# Side-chain chemistry in a minibinder against a Streptomycetaceae plasmid stabilization protein

A row of arginines on a β-strand surface, flanked by small polar and nonpolar side chains, asks a binder to manage concentrated positive charge while fitting an uneven surface. That is the problem posed by this site on a plasmid stabilization system protein from Streptomycetaceae, of which the sequence here may be one domain. All structures and effects described are computed predictions, with no binding measurements behind them.

Target: MSHTVVWEHAAAEGLKRLRARYGDAVKPFVRAVNALGSDPEPPASSKLGGTSLRRLRVGDFRATYEIDGTRIAVKILTVGATPA

Starting binder: MSYSDEEAKKIAKKPLKIFLSAYMSPEFKKYVKEVAKKKNISEGDVLDDVEDKFYEIVYKIYDDRKVLIYFITEFEALKSDPKALEEFLKENQ

Backbone model:
Amino acid sequence: MSHTVVWEHAAAEGLKRLRARYGDAVKPFVRAVNALGSDPEPPASSKLGGTSLRRLRVGDFRATYEIDGTRIAVKILTVGATPA
Amino acid sequence: MSYSDEEAKKIAKKPLKIFLSAYMSPEFKKYVKEVAKKKNISEGDVLDDVEDKFYEIVYKIYDDRKVLIYFITEFEALKSDPKALEEFLKENQ
Repeated sequence: MSHTVVWEHAAAEGLKRLRARYGDAVKPFVRAVNALGSDPEPPASSKLGGTSLRRLRVGDFRATYEIDGTRIAVKILTVGATPA
Repeated sequence: MSYSDEEAKKIAKKPLKIFLSAYMSPEFKKYVKEVAKKKNISEGDVLDDVEDKFYEIVYKIYDDRKVLIYFITEFEALKSDPKALEEFLKENQ
């Protein structure tokens, strides 16, 4: 079953910052985040500690997200890069 | 226990101040380098592990999804913006 990928406001703002800083290098990461709709728990994803939230890792980029089974949605909460 | 959006934002400010102050400290930066070397993993992997523990602590203390989500989103935004972080810490003195 395919989930709708929803970019929450903070994640959309974070993506603008990543695109401004890293340019086209962000494209594979964005594709992987949007692919969470078809595969919400890929190998590059892991659970965040004792929470129900997950982190997707692609190179130096990270997304924090939530799987909402009730609405069949993947909610992208934050995106970022490892700090320098 | 369930908080309103406004209550959750106010509640998250204290753990945000505590954990961001520690996260940005020279002592923590040294710790990250040492652990990465010892475990033969990247500094980014060390940071991921530490952030997971911060999130786990916040969730265990407040037991509230809104508080946790606001903490995570603001933690990410502030760690990425030194000017905004400086202003946040001044505001919460």

The 93-residue binder engages the target mainly through helices 3 and 4. Each step makes one substitution in the running best and is compared with it.

## Step 1: D52->Q

Binder D52, on helix 3, rests against target L48 and forms a salt bridge with target R55. With glutamine, the predicted effect is negative. Q52 keeps the leucine contact but loses the bridge, suggesting that the charge matters. The starting design stays.

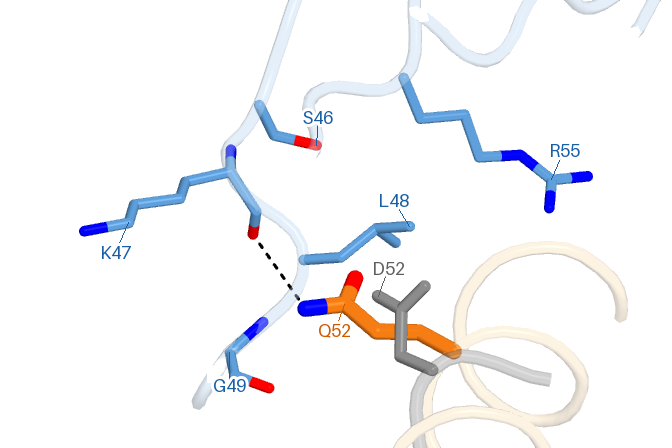
D52->Q near target L48 and R55, with the old side chain gray, the new one orange and target residues blue. These views use one predicted model apiece and draw its polar contacts as dashes; the text goes by what most predictions agree on, which may be fewer bonds.

## Step 2: R65->Q

On helix 4, binder R65 hydrogen-bonds to target S52 and pairs with target E66. Glutamine leaves the modelled interface essentially unchanged and is not adopted. It hydrogen-bonds to both partners, which apparently compensates for the salt bridge.

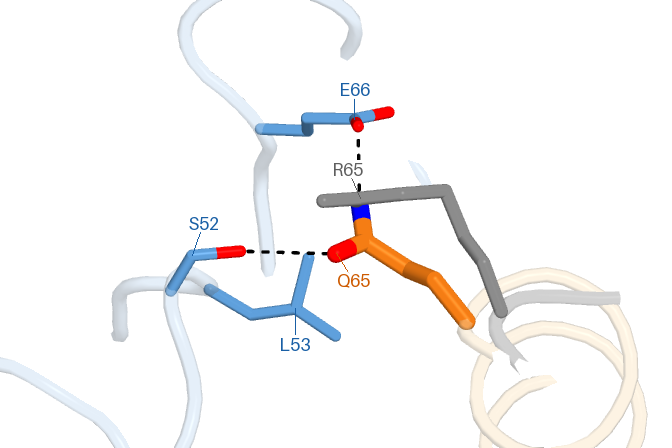
R65->Q beside target S52 and E66.

## Step 3: E76->D

Binder E76, on helix 4, lies against target strand residues T78 and V79. Shortening it to aspartate brings a predicted loss and is discarded. D76 touches only T78. Since the charge is the same, reach is the likely issue.

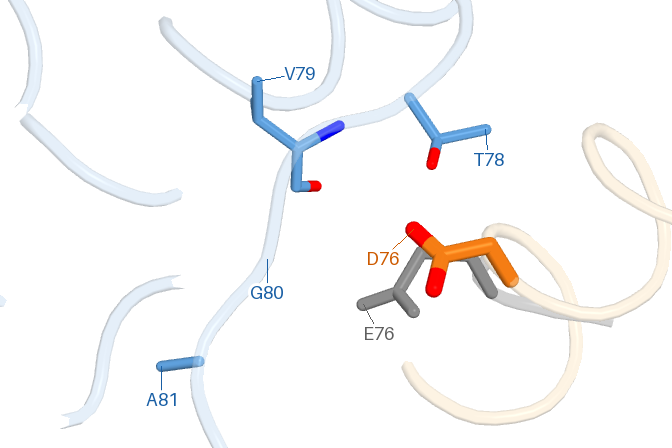
E76->D with target T78 and V79.

## Step 4: D52->L

Leucine replaces the binder aspartate that contacts target L48 and R55. The modelled interface deteriorates, so D52 remains. L52 packs against both residues but cannot form a salt bridge, the same deficit as glutamine. Binder R65 also comes close to the like charge of target K75.

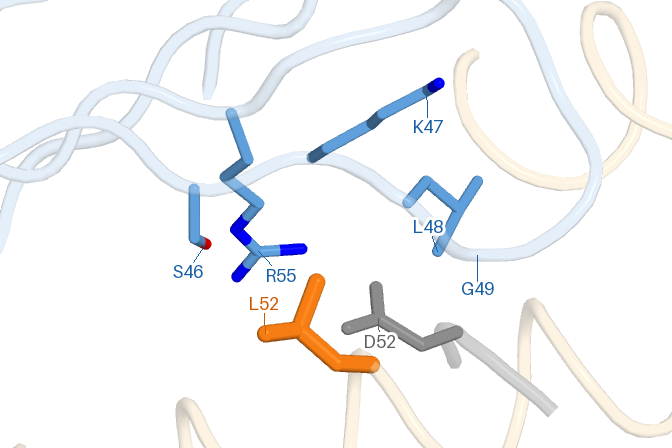
D52->L near target L48 and R55.

## Step 5: D48->E

Binder D48, on helix 3, packs against and forms salt bridges with target R55, R57 and R62. Glutamate produces a large predicted loss and is dropped. The bridges all survive, but packing against R62 disappears, as does the contact of binder E76 with target V79. The extra methylene may disturb the fit, although these modest changes do not fully explain so large an effect.

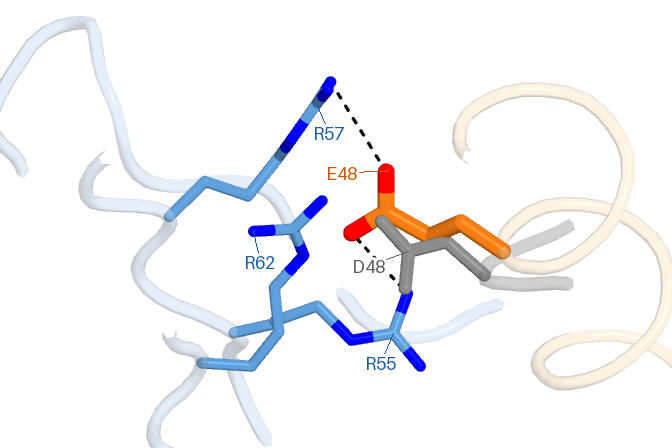
D48->E among target R55, R57 and R62.

## Step 6: T73->H

Binder T73, on helix 4, touches target A10 and T78. The predicted effect of histidine is negative, and threonine stays. H73 retains only A10, while binder L47 and L68 lose target P83 and T51, respectively. A rigid ring may be hard to accommodate here.

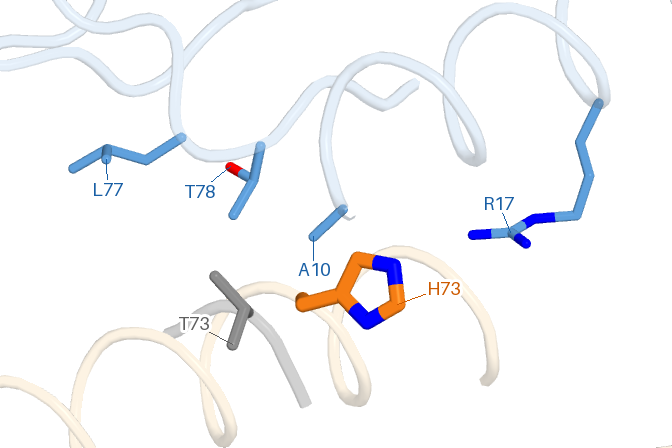
T73->H with target A10, R17 and T78.

## Step 7: T73->W

Tryptophan now replaces the binder threonine beside target A10 and T78. The modelled interface deteriorates sharply, and the substitution is set aside. W73 keeps both contacts, but binder L47 loses target P83 and binder E76 loses target V79. The bulky ring plausibly strains the fit elsewhere.

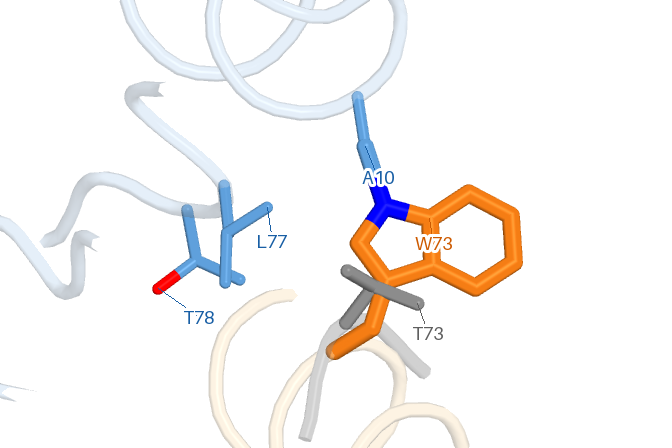
T73->W beside target A10 and T78.

## Step 8: K79->Q

Binder K79, on helix 4, has no consistent target contact. Glutamine gives a predicted loss and is not kept. Q79 grazes target R62, A81 and P83. Binder E51 and E76 gain salt bridges with R62, while binder D48 stops packing against it and binder L47 leaves P83. These mixed changes offer no clear explanation.

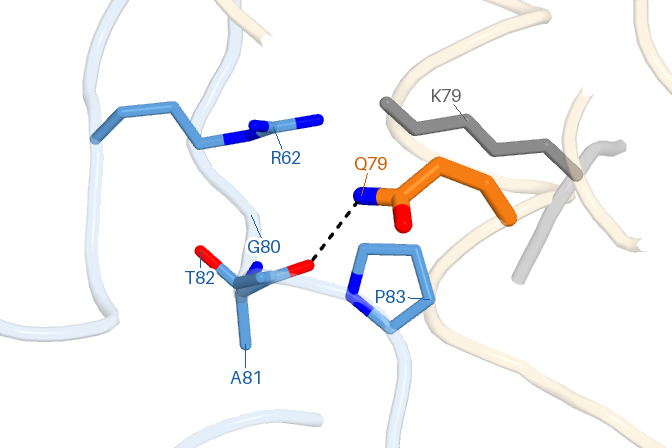
K79->Q near target R62, A81 and P83.

## Step 9: L47->Y

Binder L47, on helix 3, sits against P83 in the target's C-terminal tail. With tyrosine, the modelled interface improves, and this becomes the running best. Y47 holds the proline contact, and binder Y23 on helix 1 joins it. Aromatic faces pack well against proline rings, which probably explains the gain.

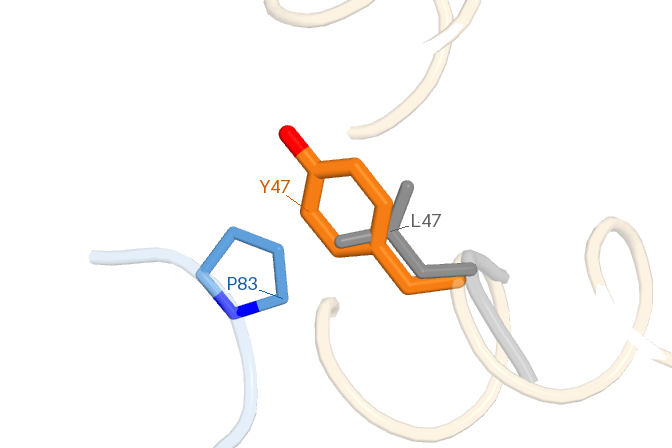
L47->Y at target P83.

## Step 10: R65->Q

In the Y47 design, binder R65 forms a salt bridge with target E66. The predicted effect of glutamine is neutral, so the running best stands. Q65 hydrogen-bonds to target S52 and E66, again a seemingly even exchange, although binder T73 loses target A10 and T78.

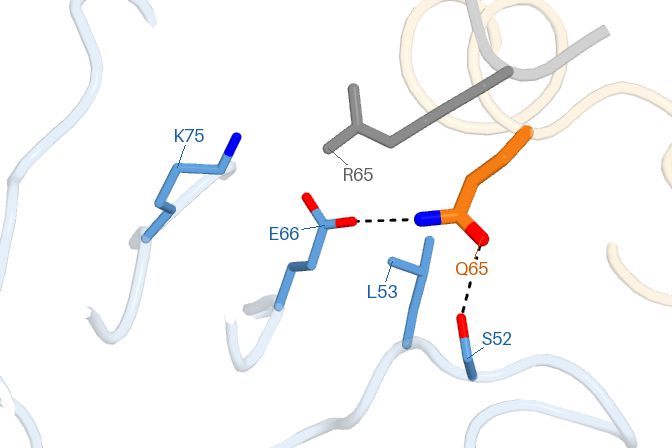
R65->Q with target S52, E66 and K75.

## Step 11: G44->S

Binder G44, on helix 3, only brushes target R62 and T82. Serine brings a predicted loss and is not carried forward. S44 hydrogen-bonds to target D60 and T82 and packs against T82, while binder E76 loses target V79. The new bonds may not repay the cost of shedding water, but the contacts leave the cause uncertain.

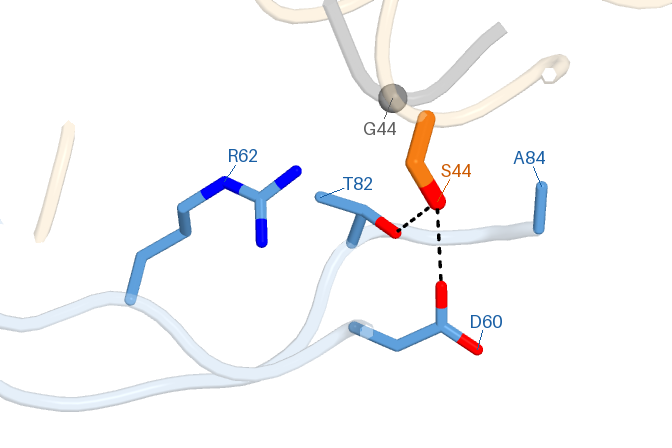
G44->S near target D60, R62 and T82.

## Step 12: D52->Q

Binder D52 still contacts target L48 and pairs with target R55. The predicted effect of glutamine on this background is negative, and aspartate stays. Q52 keeps only L48. A new hydrogen bond from the backbone of binder D48 to R55 apparently cannot replace the charge pair.

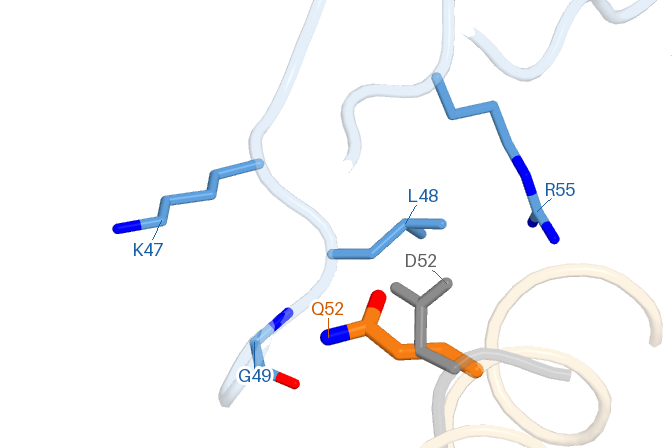
D52->Q beside target L48 and R55.

## Step 13: I72->T

Binder I72, on helix 4, lightly contacts target L53, T64 and T78. The modelled interface deteriorates with threonine, leaving the running best unchanged. T72 actually packs more firmly against L53 and T64, though binder T73 loses target A10. The cost may lie in placing a hydroxyl against a partly nonpolar patch.

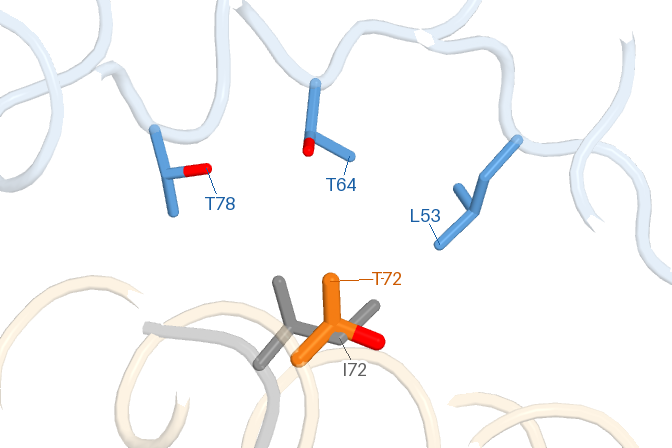
I72->T with target L53, T64 and T78.

## Step 14: T73->M

Methionine replaces binder T73, which lies against target A10 and T78. The result is a predicted gain, and the design with Y47 and M73 becomes the running best. The binder shifts its pose, and M73 settles on target L53. Binder Y47, I69 and I72 gain target T82, T51 and L48, respectively. Binder E76 moves from target T78 and V79 to L48 and T64, and binder R65 loses its salt bridge. A flexible nonpolar chain seems to allow a fit that the rings of histidine and tryptophan do not.

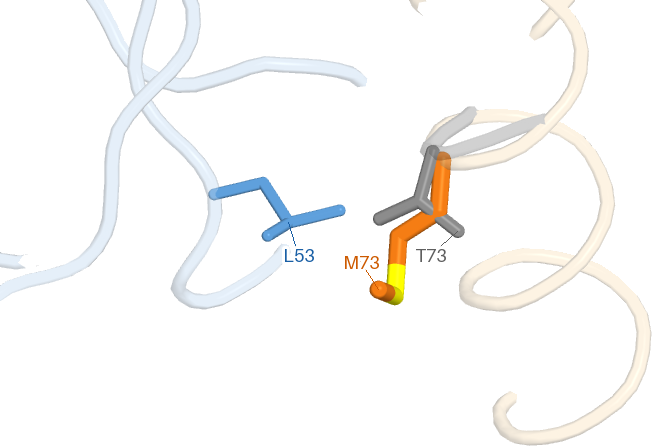
T73->M at target L53, with the old binder laid onto the new pose.

## Step 15: E76->D

Binder E76 now packs against target L48 and T64 and hydrogen-bonds to T64. Aspartate has a negative predicted effect and is discarded. D76 keeps the hydrogen bond but packs against target T78 instead, and binder M73 loses target L53. Glutamate's length appears useful in both poses.

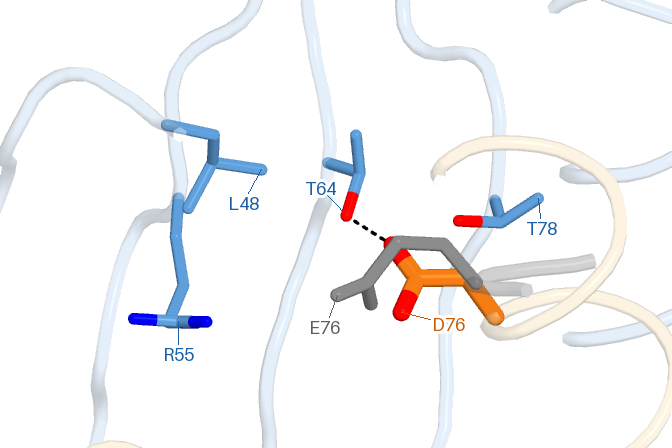
E76->D among target L48, T64 and T78.

## Step 16: D48->Y

Binder D48 bridges target R55, R57 and R62 and packs against the first two. With tyrosine, the modelled interface is about as good as before, and the running best is retained. The pose shifts, Y48 lies against all these arginines, and binder E51 gains a salt bridge with R62, while binder L68 and I69 lose target T51. Aromatic packing against the cations may offset the lost bridges. Alongside the glutamate result, this suggests that fit matters here beyond charge alone.

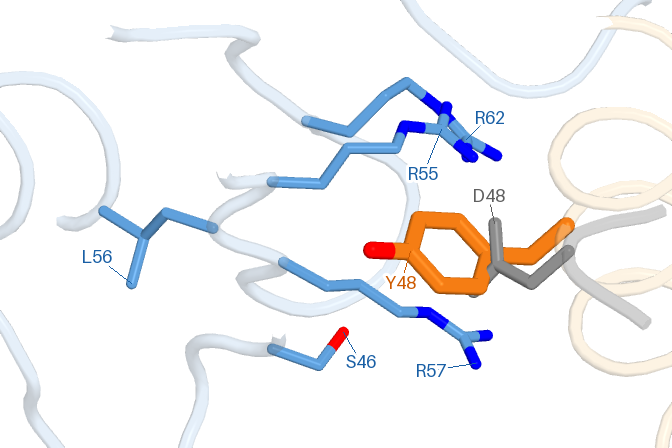
D48->Y with target R55, R57 and R62.

## Step 17: R65->Q

In the M73 design, binder R65 merely skims the target loop of G50, T51 and S52. Glutamine causes a large predicted loss, so arginine stays. Q65 packs against T51 without the hydrogen bonds it made in the earlier pose. Binder Y47 loses target T82, and binder E76 loses its hydrogen bond to target T64. Tolerance of glutamine seems to depend on the pose, though the local contacts do not account for the size of the effect.

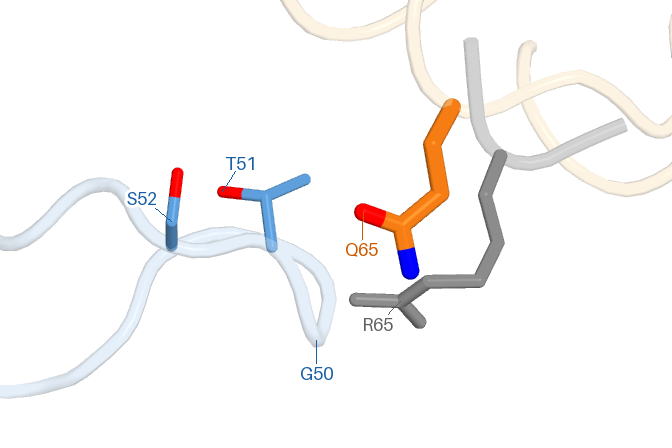
R65->Q beside target G50, T51 and S52.

## Step 18: S80->D

Binder S80, on helix 4, hydrogen-bonds through its backbone to target R17. The predicted effect of aspartate is strongly negative, and it is not adopted. D80 instead touches target G80 and hydrogen-bonds to the backbone of target A81. Binder Y47 loses target T82, binder M73 loses target L53, and binder E76 loses its bond to target T64. The new attachment may draw the binder out of its favorable fit.

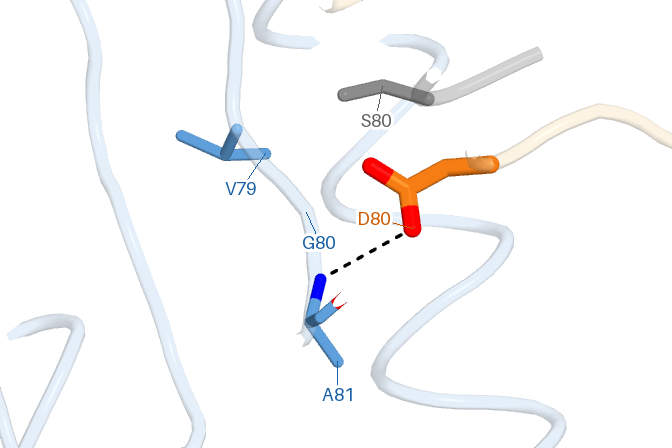
S80->D near target V79, G80 and A81.

## The resulting design

The best design overall carries L47->Y and T73->M. Its modelled interface is far better than the starting one and is predicted with confidence.

Final binder: MSYSDEEAKKIAKKPLKIFLSAYMSPEFKKYVKEVAKKKNISEGDVYDDVEDKFYEIVYKIYDDRKVLIYFIMEFEALKSDPKALEEFLKENQ

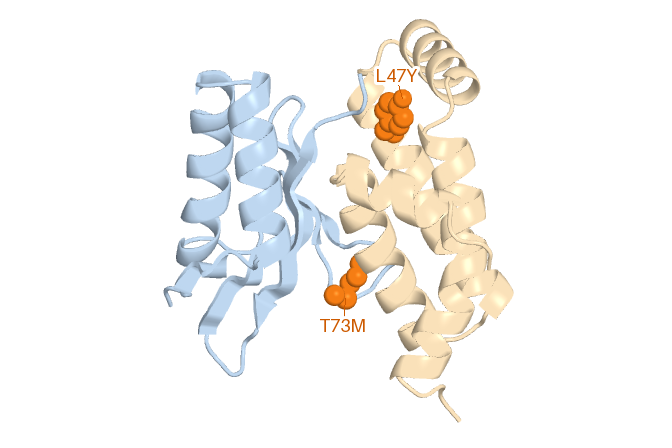
The final complex, with the target pale blue, the binder pale orange and side chains that differ from the start as orange spheres.

## What the predictions favor at this site

The predictions favor an acidic helix 3 facing the target's arginines. Binder D48 pairs with R55, R57 and R62, supported by binder D45 at R57 and binder E51 and D52 at R55. Binder position 52 appears to need its charge. At binder position 48, aspartate fits, tyrosine is comparable in a shifted pose, and glutamate fares poorly.

Around that charged center, nonpolar packing is favored: binder Y47 and Y23 on target P83, binder Y55 on target L48, binder L68 and I69 on target T51, and binder I72 and M73 on target L53. Binder E76 benefits from its length, reaching target L48 and T64, while binder S80 and D81 engage target R17.

On the binder, the predictions argue against rings at 73, threonine at 72, aspartate at 76 or 80, serine at 44, glutamine at 79 and, once M73 is present, glutamine at 65. Added polar contacts do not reliably bring a predicted gain, and a substitution tolerated in one pose deserves rechecking in another.